# Minibinder design review: a bacterial SDR family oxidoreductase

Target, a bacterial SDR family oxidoreductase: MTDKQVMLITGSRKGIGRHLAETYARRGFIVEGCSRGEAGWEAENYTHHQVDVADERQVKAMISNVAKRHGRIDVVLNNAAIATMNHVLLTPAATANRMLEVNVTGTMLVCRDAAKVMMRRRYGRIVNFTTIVAPIALAGEAIYAASKSAVVTFTRILAFELGQWGITCNSFGATPIMTDMIKGVPQDKIDAVVNGLAIKRLGTPEDCVNVCDFFISPSSDNITGQVIYLGGVT

Starting binder, 83 residues: VREEIIKVIEELKELVEEHNKESYALVNYLFGIDDDDNEDFFEQYFKDFFKEIEENVDFDDEDDLEYLKDLAKLFKKQNLKLR

Computed backbone of the complex, before any changes:
Amino acid sequence: MTDKQVMLITGSRKGIGRHLAETYARRGFIVEGCSRGEAGWEAENYTHHQVDVADERQVKAMISNVAKRHGRIDVVLNNAAIATMNHVLLTPAATANRMLEVNVTGTMLVCRDAAKVMMRRRYGRIVNFTTIVAPIALAGEAIYAASKSAVVTFTRILAFELGQWGITCNSFGATPIMTDMIKGVPQDKIDAVVNGLAIKRLGTPEDCVNVCDFFISPSSDNITGQVIYLGGVT
Amino acid sequence: VREEIIKVIEELKELVEEHNKESYALVNYLFGIDDDDNEDFFEQYFKDFFKEIEENVDFDDEDDLEYLKDLAKLFKKQNLKLR
């Protein structure tokens, strides 16, 4: 068993998931990441798994591989998700079902199988990513917001079930984060988002790291079943 | 009626393609979603949407023509702004 903390991050190919994976690898974590495709990047202390989180056998195989190589999983960041933006009358049932499979079932499968490893050492930190849309009504996002609200409820109940093993379970909802993906978004839409926040700026990758640091700290052993949103939701 | 329905369906295909292009970057920006799965998910949405139309539309029914026209109006008016 390694002396380093082991972090599992889903959705680590790009964006905030990649940023978190790179940041924690540089800080000395062993980082195990996943996405359906190849990472397209490399880092010391980072191993990438090609996994669909909605696929129970792929999740089990990944977590078994991580546990066999390291003997531990200390932190899970569940970041993988999918979404569309469509009026409910324009949303096929198959579209809704797939979103629930990835965002809800996928979160559950990773949590369930990682918790079995965490129980051995009676230590764990699970952070499930939600969104600022879950507490607000955003037209076009009924199913996505419902899926992320389900993640919050699931996480709260999971916290009660796993607390006896020193495993904390919390949720994190980011604002939009300044990334390379913003290049296709008109400036007036960016301004509208910023003007809707209590704190009038986009979240940064550092804001995400700050919340994750708080939740995953060894000192945060009495912080469980909680939700933190960036930016101020109203 | 049949020819009119076919014409509206072709209009809908153009509207859905344009909507997907316009919303992909916005959705990824708003929700921080960077996974390859989301690009495939938009493509699958197109297929699923038109599969439902093919399964449920009577090409000789005037009420279904009006329904399809209403769907086209929804695509044209769909609100993408954060509230």

The site centred on a target loop running from Ala83 to Pro92, which all three binder helices touched. Nearby lay a hydrophobic patch around target Pro176, Ile182 and Ile190, and a basic edge formed by Arg13, Lys14 and Arg36. All structures and binding outcomes here were computed, and none was measured. Each mutant was compared with the baseline, the best design up to that point.

## 1. Gln78Glu

Binder Gln78, in helix 3, lay against target Asn86 and hydrogen-bonded to the His87 backbone. With glutamate there, the mutant came out ahead in the prediction and became the baseline. Glu78 rested on His87 without that bond, while the backbone of binder Lys81 gained one to target Lys189. A small repositioning of the helix may explain the benefit.

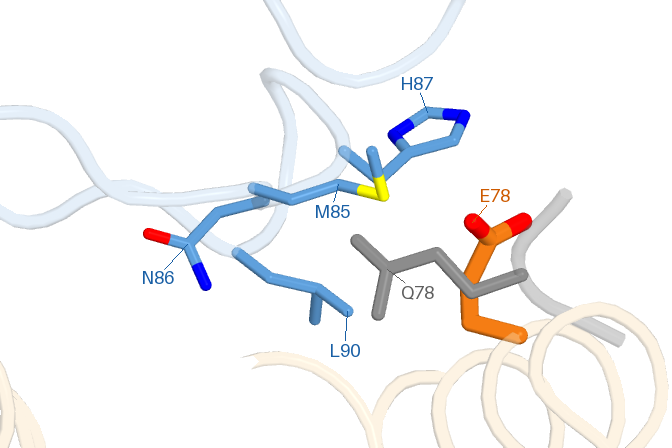
Gln78Glu near target Asn86 and His87, with the old side chain gray, the new one orange and target residues blue. The close-ups each come from a single predicted structure, whose polar contacts are dashed; some don't hold up in repeat predictions, and the text doesn't count them.

## 2. Leu26Tyr and Phe42Tyr

Binder Leu26, in helix 1, touched target Met85 and Lys189, and Phe42, in helix 2, touched Thr84. The double mutant was expected to be a much weaker binder and was dropped. Both tyrosines kept the old partners, and binder Leu82 gained contact with Met85, so the contacts did not explain the loss.

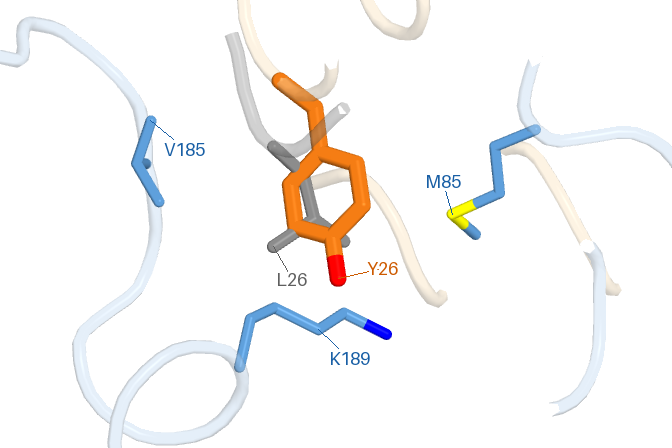
Leu26Tyr beside target Met85, Val185 and Lys189.

## 3. Phe42Tyr

Here the only mutation was at binder Phe42, the ring against target Thr84. It was predicted to diminish binding sharply, and the baseline stayed. Tyr42 still met Thr84 but formed no hydrogen bond with the target, so its hydroxyl may have been crowded or cut off from water. This mutation alone could account for the previous result.

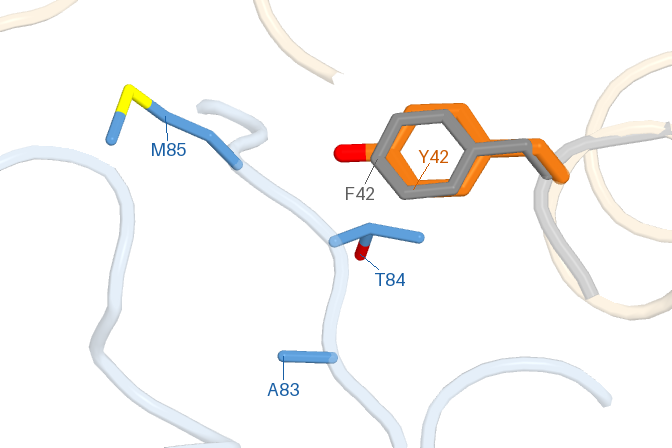
Phe42Tyr beside target Ala83, Thr84 and Met85.

## 4. Phe41Tyr and Leu74Ser

Binder Phe41, in helix 2, sat among target Ile82, Ala83, Thr84, Thr95, Arg98 and Met99. Leu74, in helix 3, covered His87, Leu89 and Leu90. The mutant was far inferior by the score and was discarded. Tyr41 kept its neighbours and added a hydrogen bond to the Thr95 backbone, whereas Ser74 had no lasting target contact. Lost hydrophobic packing was a plausible cause, though neither mutation was tested alone.

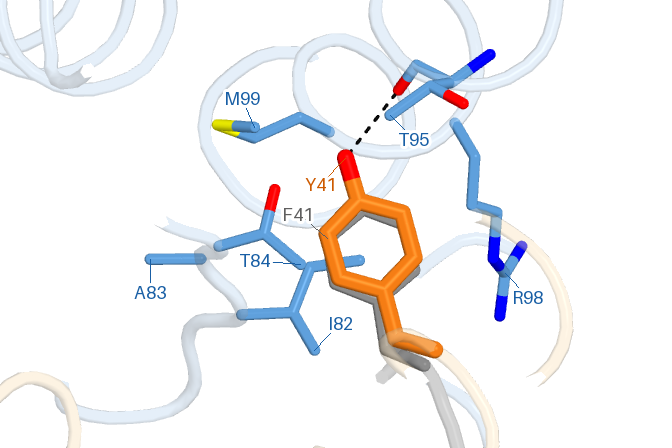
Phe41Tyr among target Ile82, Thr84, Thr95, Arg98 and Met99.

## 5. Leu30Phe and Leu82Gln

Binder Leu30, in helix 1, only grazed target Met85, Leu138, Pro176 and Val193, and Leu82, in helix 3, brushed Met85 and Lys189. Together the mutations were expected to reduce affinity, and neither was kept. Phe30 settled against Met85, Pro176 and Val193, while Gln82 just reached Pro186. Binder Ser23 and Asn28 also gained contacts, so the interface offered no clear reason for the decline.

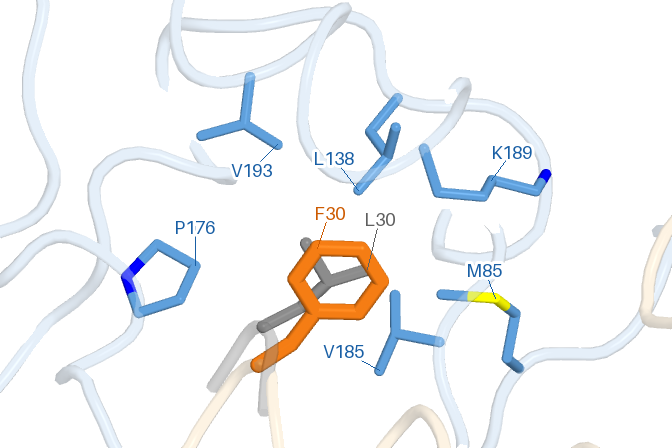
Leu30Phe near target Met85, Leu138, Pro176 and Val193.

## 6. Asp48Tyr and Glu78Met

Binder Asp48, in helix 2, lay on target Pro92 and Ala94, and Glu78 on His87. This mutant fell far behind in the prediction and was set aside. Tyr48 extended to Thr95, Met78 shifted to Asn86, and the bond from the binder's Lys81 backbone to target Lys189 disappeared. Losing that bond, or the two negative charges, may have outweighed the added packing.

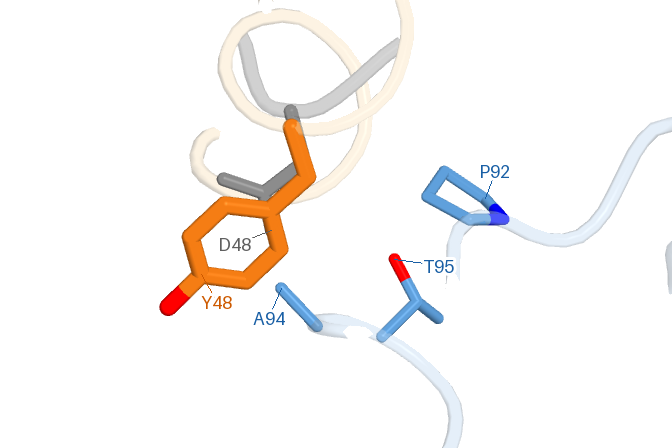
Asp48Tyr beside target Pro92, Ala94 and Thr95.

## 7. Tyr45His and Arg83Lys

Binder Tyr45, in helix 2, pressed against target Asn86, Pro92 and Thr95 and hydrogen-bonded to the Leu90 backbone. Arg83, the binder's last residue, had no persistent target contact. The pair was predicted to diminish binding greatly and was not retained. The complex could not be modelled with confidence, leaving the new contacts unknown. Position 45 was the likelier cause, since histidine lacks tyrosine's reach, but it was not tested alone.

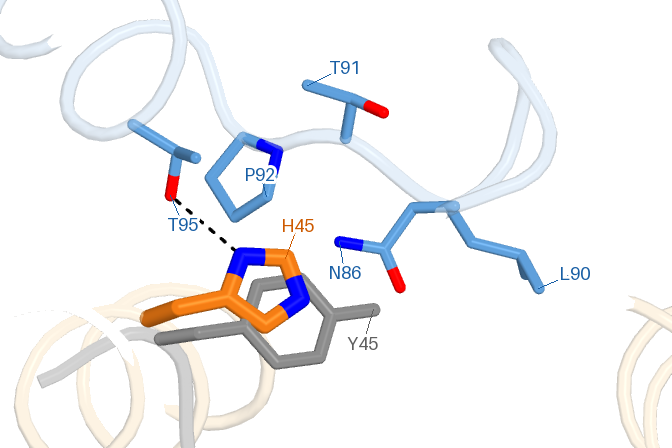
Tyr45His near target Asn86, Leu90, Pro92 and Thr95.

## 8. Tyr29Phe and Phe75Met

Binder Tyr29, in helix 1, occupied the patch formed by target Pro176, Ile182, Val185, Ile190 and Leu202. Phe75, in helix 3, touched Leu90. The mutant was expected to be a stronger binder, and both mutations entered the baseline. Phe29 added Val193 to its partners and Met75 stayed on Leu90, although binder Asp40 lost a salt bridge to target Arg36. Removing a hydroxyl from nonpolar surroundings could have helped, but so could methionine's flexibility.

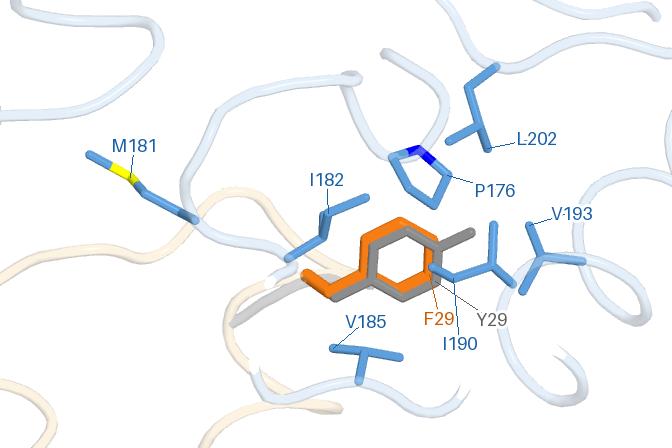
Tyr29Phe among target Pro176, Ile182, Val185, Ile190, Val193 and Leu202.

## 9. Phe42Tyr

Binder Phe42, still against target Thr84, was changed to tyrosine in the updated baseline. The mutant was inferior by the score and was dropped. Tyr42 kept the Thr84 contact, and binder Asp40 regained its salt bridge to target Arg36. The penalty was smaller than before, but again suggested that the hydroxyl fitted poorly.

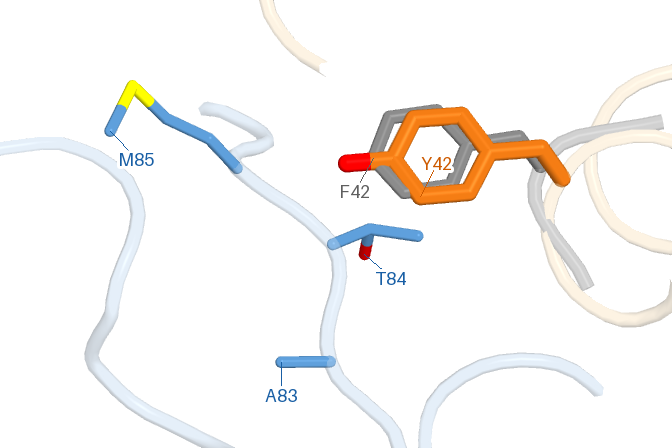
Phe42Tyr next to target Ala83, Thr84 and Met85.

## 10. Val27Thr

Binder Val27, in helix 1, rested on target Ala83, Thr84 and Met85. Threonine came out about level in the prediction, so the baseline was unchanged. Thr27 met the same residues, probably because it closely matches valine in shape. Binder Asp37 lost its salt bridge to target Arg36 with no evident net cost.

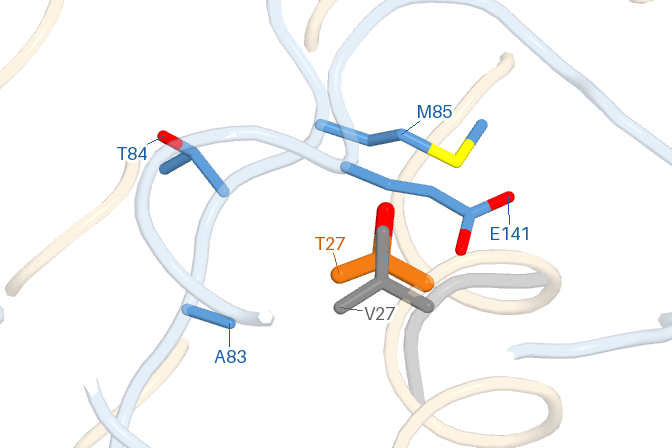
Val27Thr against target Ala83, Thr84 and Met85.

## 11. Asp34Ser

Binder Asp34, in the loop after helix 1, touched target Lys14 and Met181. The mutation was expected to leave affinity much the same and was not adopted. Ser34 only skimmed those residues, suggesting that neither the aspartate's charge nor its packing contributed much.

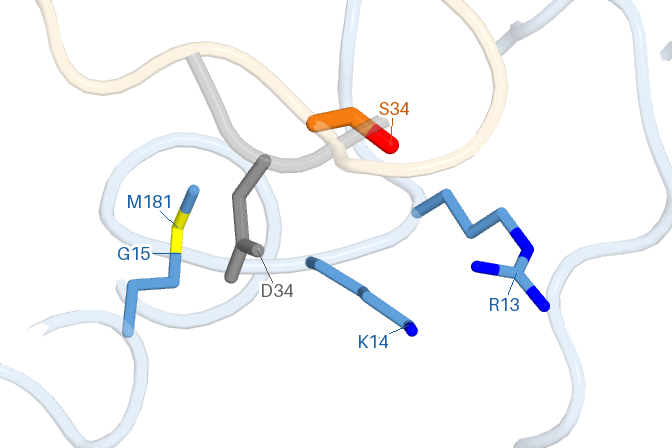
Asp34Ser near target Arg13, Lys14, Gly15 and Met181.

## 12. Leu30Tyr

Binder Leu30 had only glancing contact with target Met85, Leu138, Pro176 and Val193. The tyrosine mutant was comparable by the score, and leucine stayed. Tyr30 lay against Leu138 and Val193, while binder Ala25 lost touch with target Gly184. There seemed to be room for a ring here, though neither aromatic mutant showed a benefit.

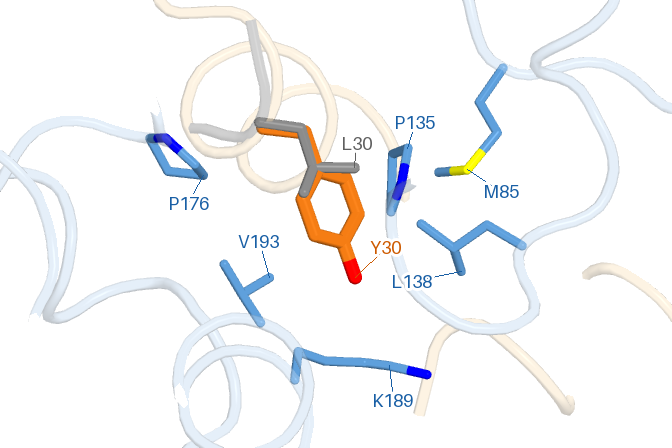
Leu30Tyr near target Met85, Leu138, Pro176 and Val193.

## 13. Leu26Ser and Glu52Tyr

Binder Leu26 leaned on target Met85 and Lys189. Glu52, in helix 2, touched Pro92 and hydrogen-bonded to the Ala93 backbone. A weaker binder was expected from this pair, so it was discarded. Ser26 hydrogen-bonded to Lys189 but left Met85, and Tyr52 lost the Ala93 bond and hardly reached Pro92. The binder's Ala25 and Lys81 also lost their contacts with target Gly184 and Lys189. One new hydrogen bond apparently could not offset these losses.

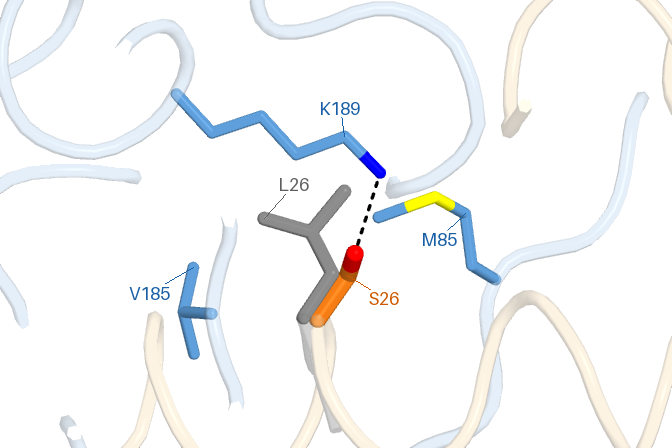
Leu26Ser beside target Met85, Val185 and Lys189.

## 14. Ile33Met

Binder Ile33, in the loop after helix 1, lay along target Ala81, Ile82 and Ala83. Methionine was predicted to make little difference to binding and was not carried forward. Met33 also reached Tyr144, and binder Asp40 again paired with target Arg36. Either hydrophobic side chain appeared adequate.

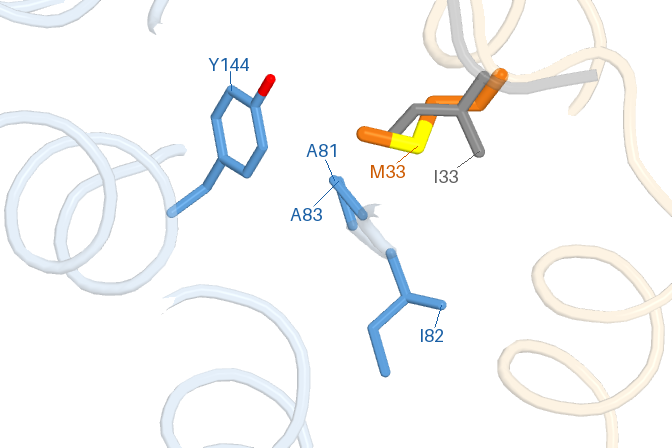
Ile33Met along target Ala81, Ile82, Ala83 and Tyr144.

## 15. Val27Thr and Gly32Asn

Binder Val27 touched target Ala83, Thr84 and Met85, while Gly32, in the loop after helix 1, made no stable target contact. The mutations were predicted to boost binding, and this mutant became the baseline. Thr27 kept valine's partners. Asn32 hydrogen-bonded to the backbones of Thr175 and Ile177 and nestled against Pro176 and Ile177, with a few neighbouring contacts rearranging. Since Val27Thr alone had been neutral, the gain probably came from asparagine's amide, which can both donate and accept hydrogen bonds.

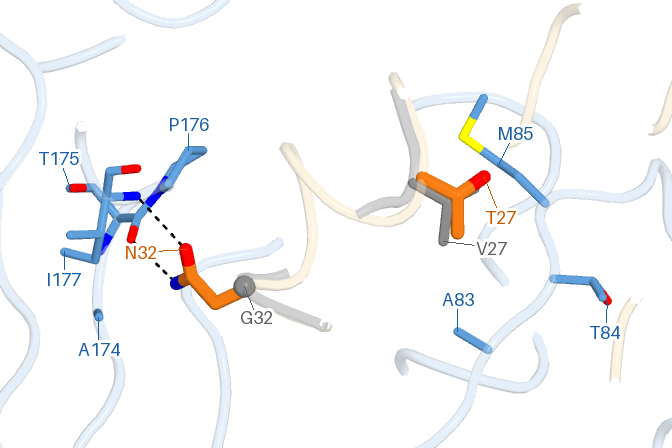
Val27Thr and Gly32Asn with target Ala83 to Met85 and Ala174 to Ile177.

## 16. Leu71Met

Binder Leu71, in helix 3, touched target Leu90. The mutant came out roughly even in the prediction, and the baseline stood. Met71 kept that contact, presumably supplying a similar nonpolar surface.

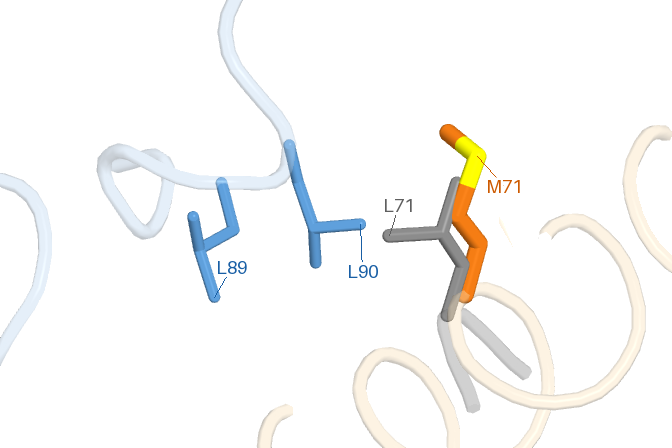
Leu71Met beside target Leu89 and Leu90.

## The resulting design

Mutant 15 was the best overall, carrying Val27Thr, Tyr29Phe, Gly32Asn, Phe75Met and Gln78Glu. It was expected to be a much stronger binder than the starting design, and its interface was modelled with confidence.

Final binder: VREEIIKVIEELKELVEEHNKESYALTNFLFNIDDDDNEDFFEQYFKDFFKEIEENVDFDDEDDLEYLKDLAKLMKKENLKLR

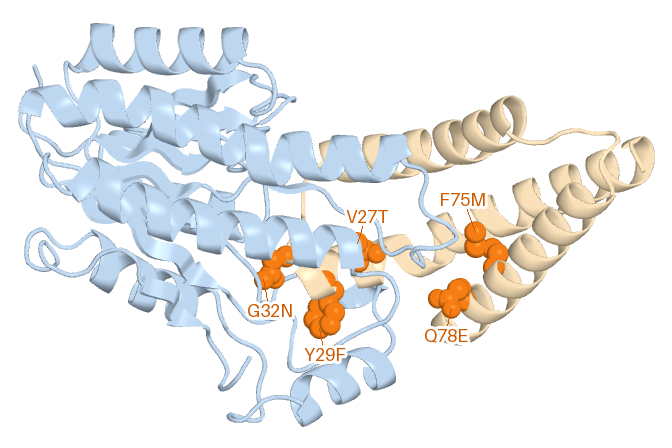
The final complex, with the target pale blue, the binder pale orange and side chains that differ from the start as orange spheres.

## What this target wants from a binder

The predictions favored nonpolar packing along the target's central loop, from binder Leu26 on Met85, Phe41 and Phe42 around Thr84, and Leu74 and Met75 on Leu90, with Phe29 in the Pro176 patch. They also favored polar groups that reached target backbone: Asn32 at Thr175 and Ile177, Tyr45 at Leu90, and Glu52 at Ala93. Glutamate was preferred to glutamine at binder position 78. Support for positions 26, 29, 41, 45, 52, 74 and 75 came from paired mutations, so their individual roles remained uncertain.

The models tolerated valine or threonine at binder position 27, isoleucine or methionine at 33, aspartate or serine at 34, and leucine or methionine at 71. The clearest mutation to avoid was Phe42Tyr. Mutants that shrank a packed leucine to serine or replaced Tyr45 also fared poorly, and extra contact from a larger side chain did not by itself improve predicted binding.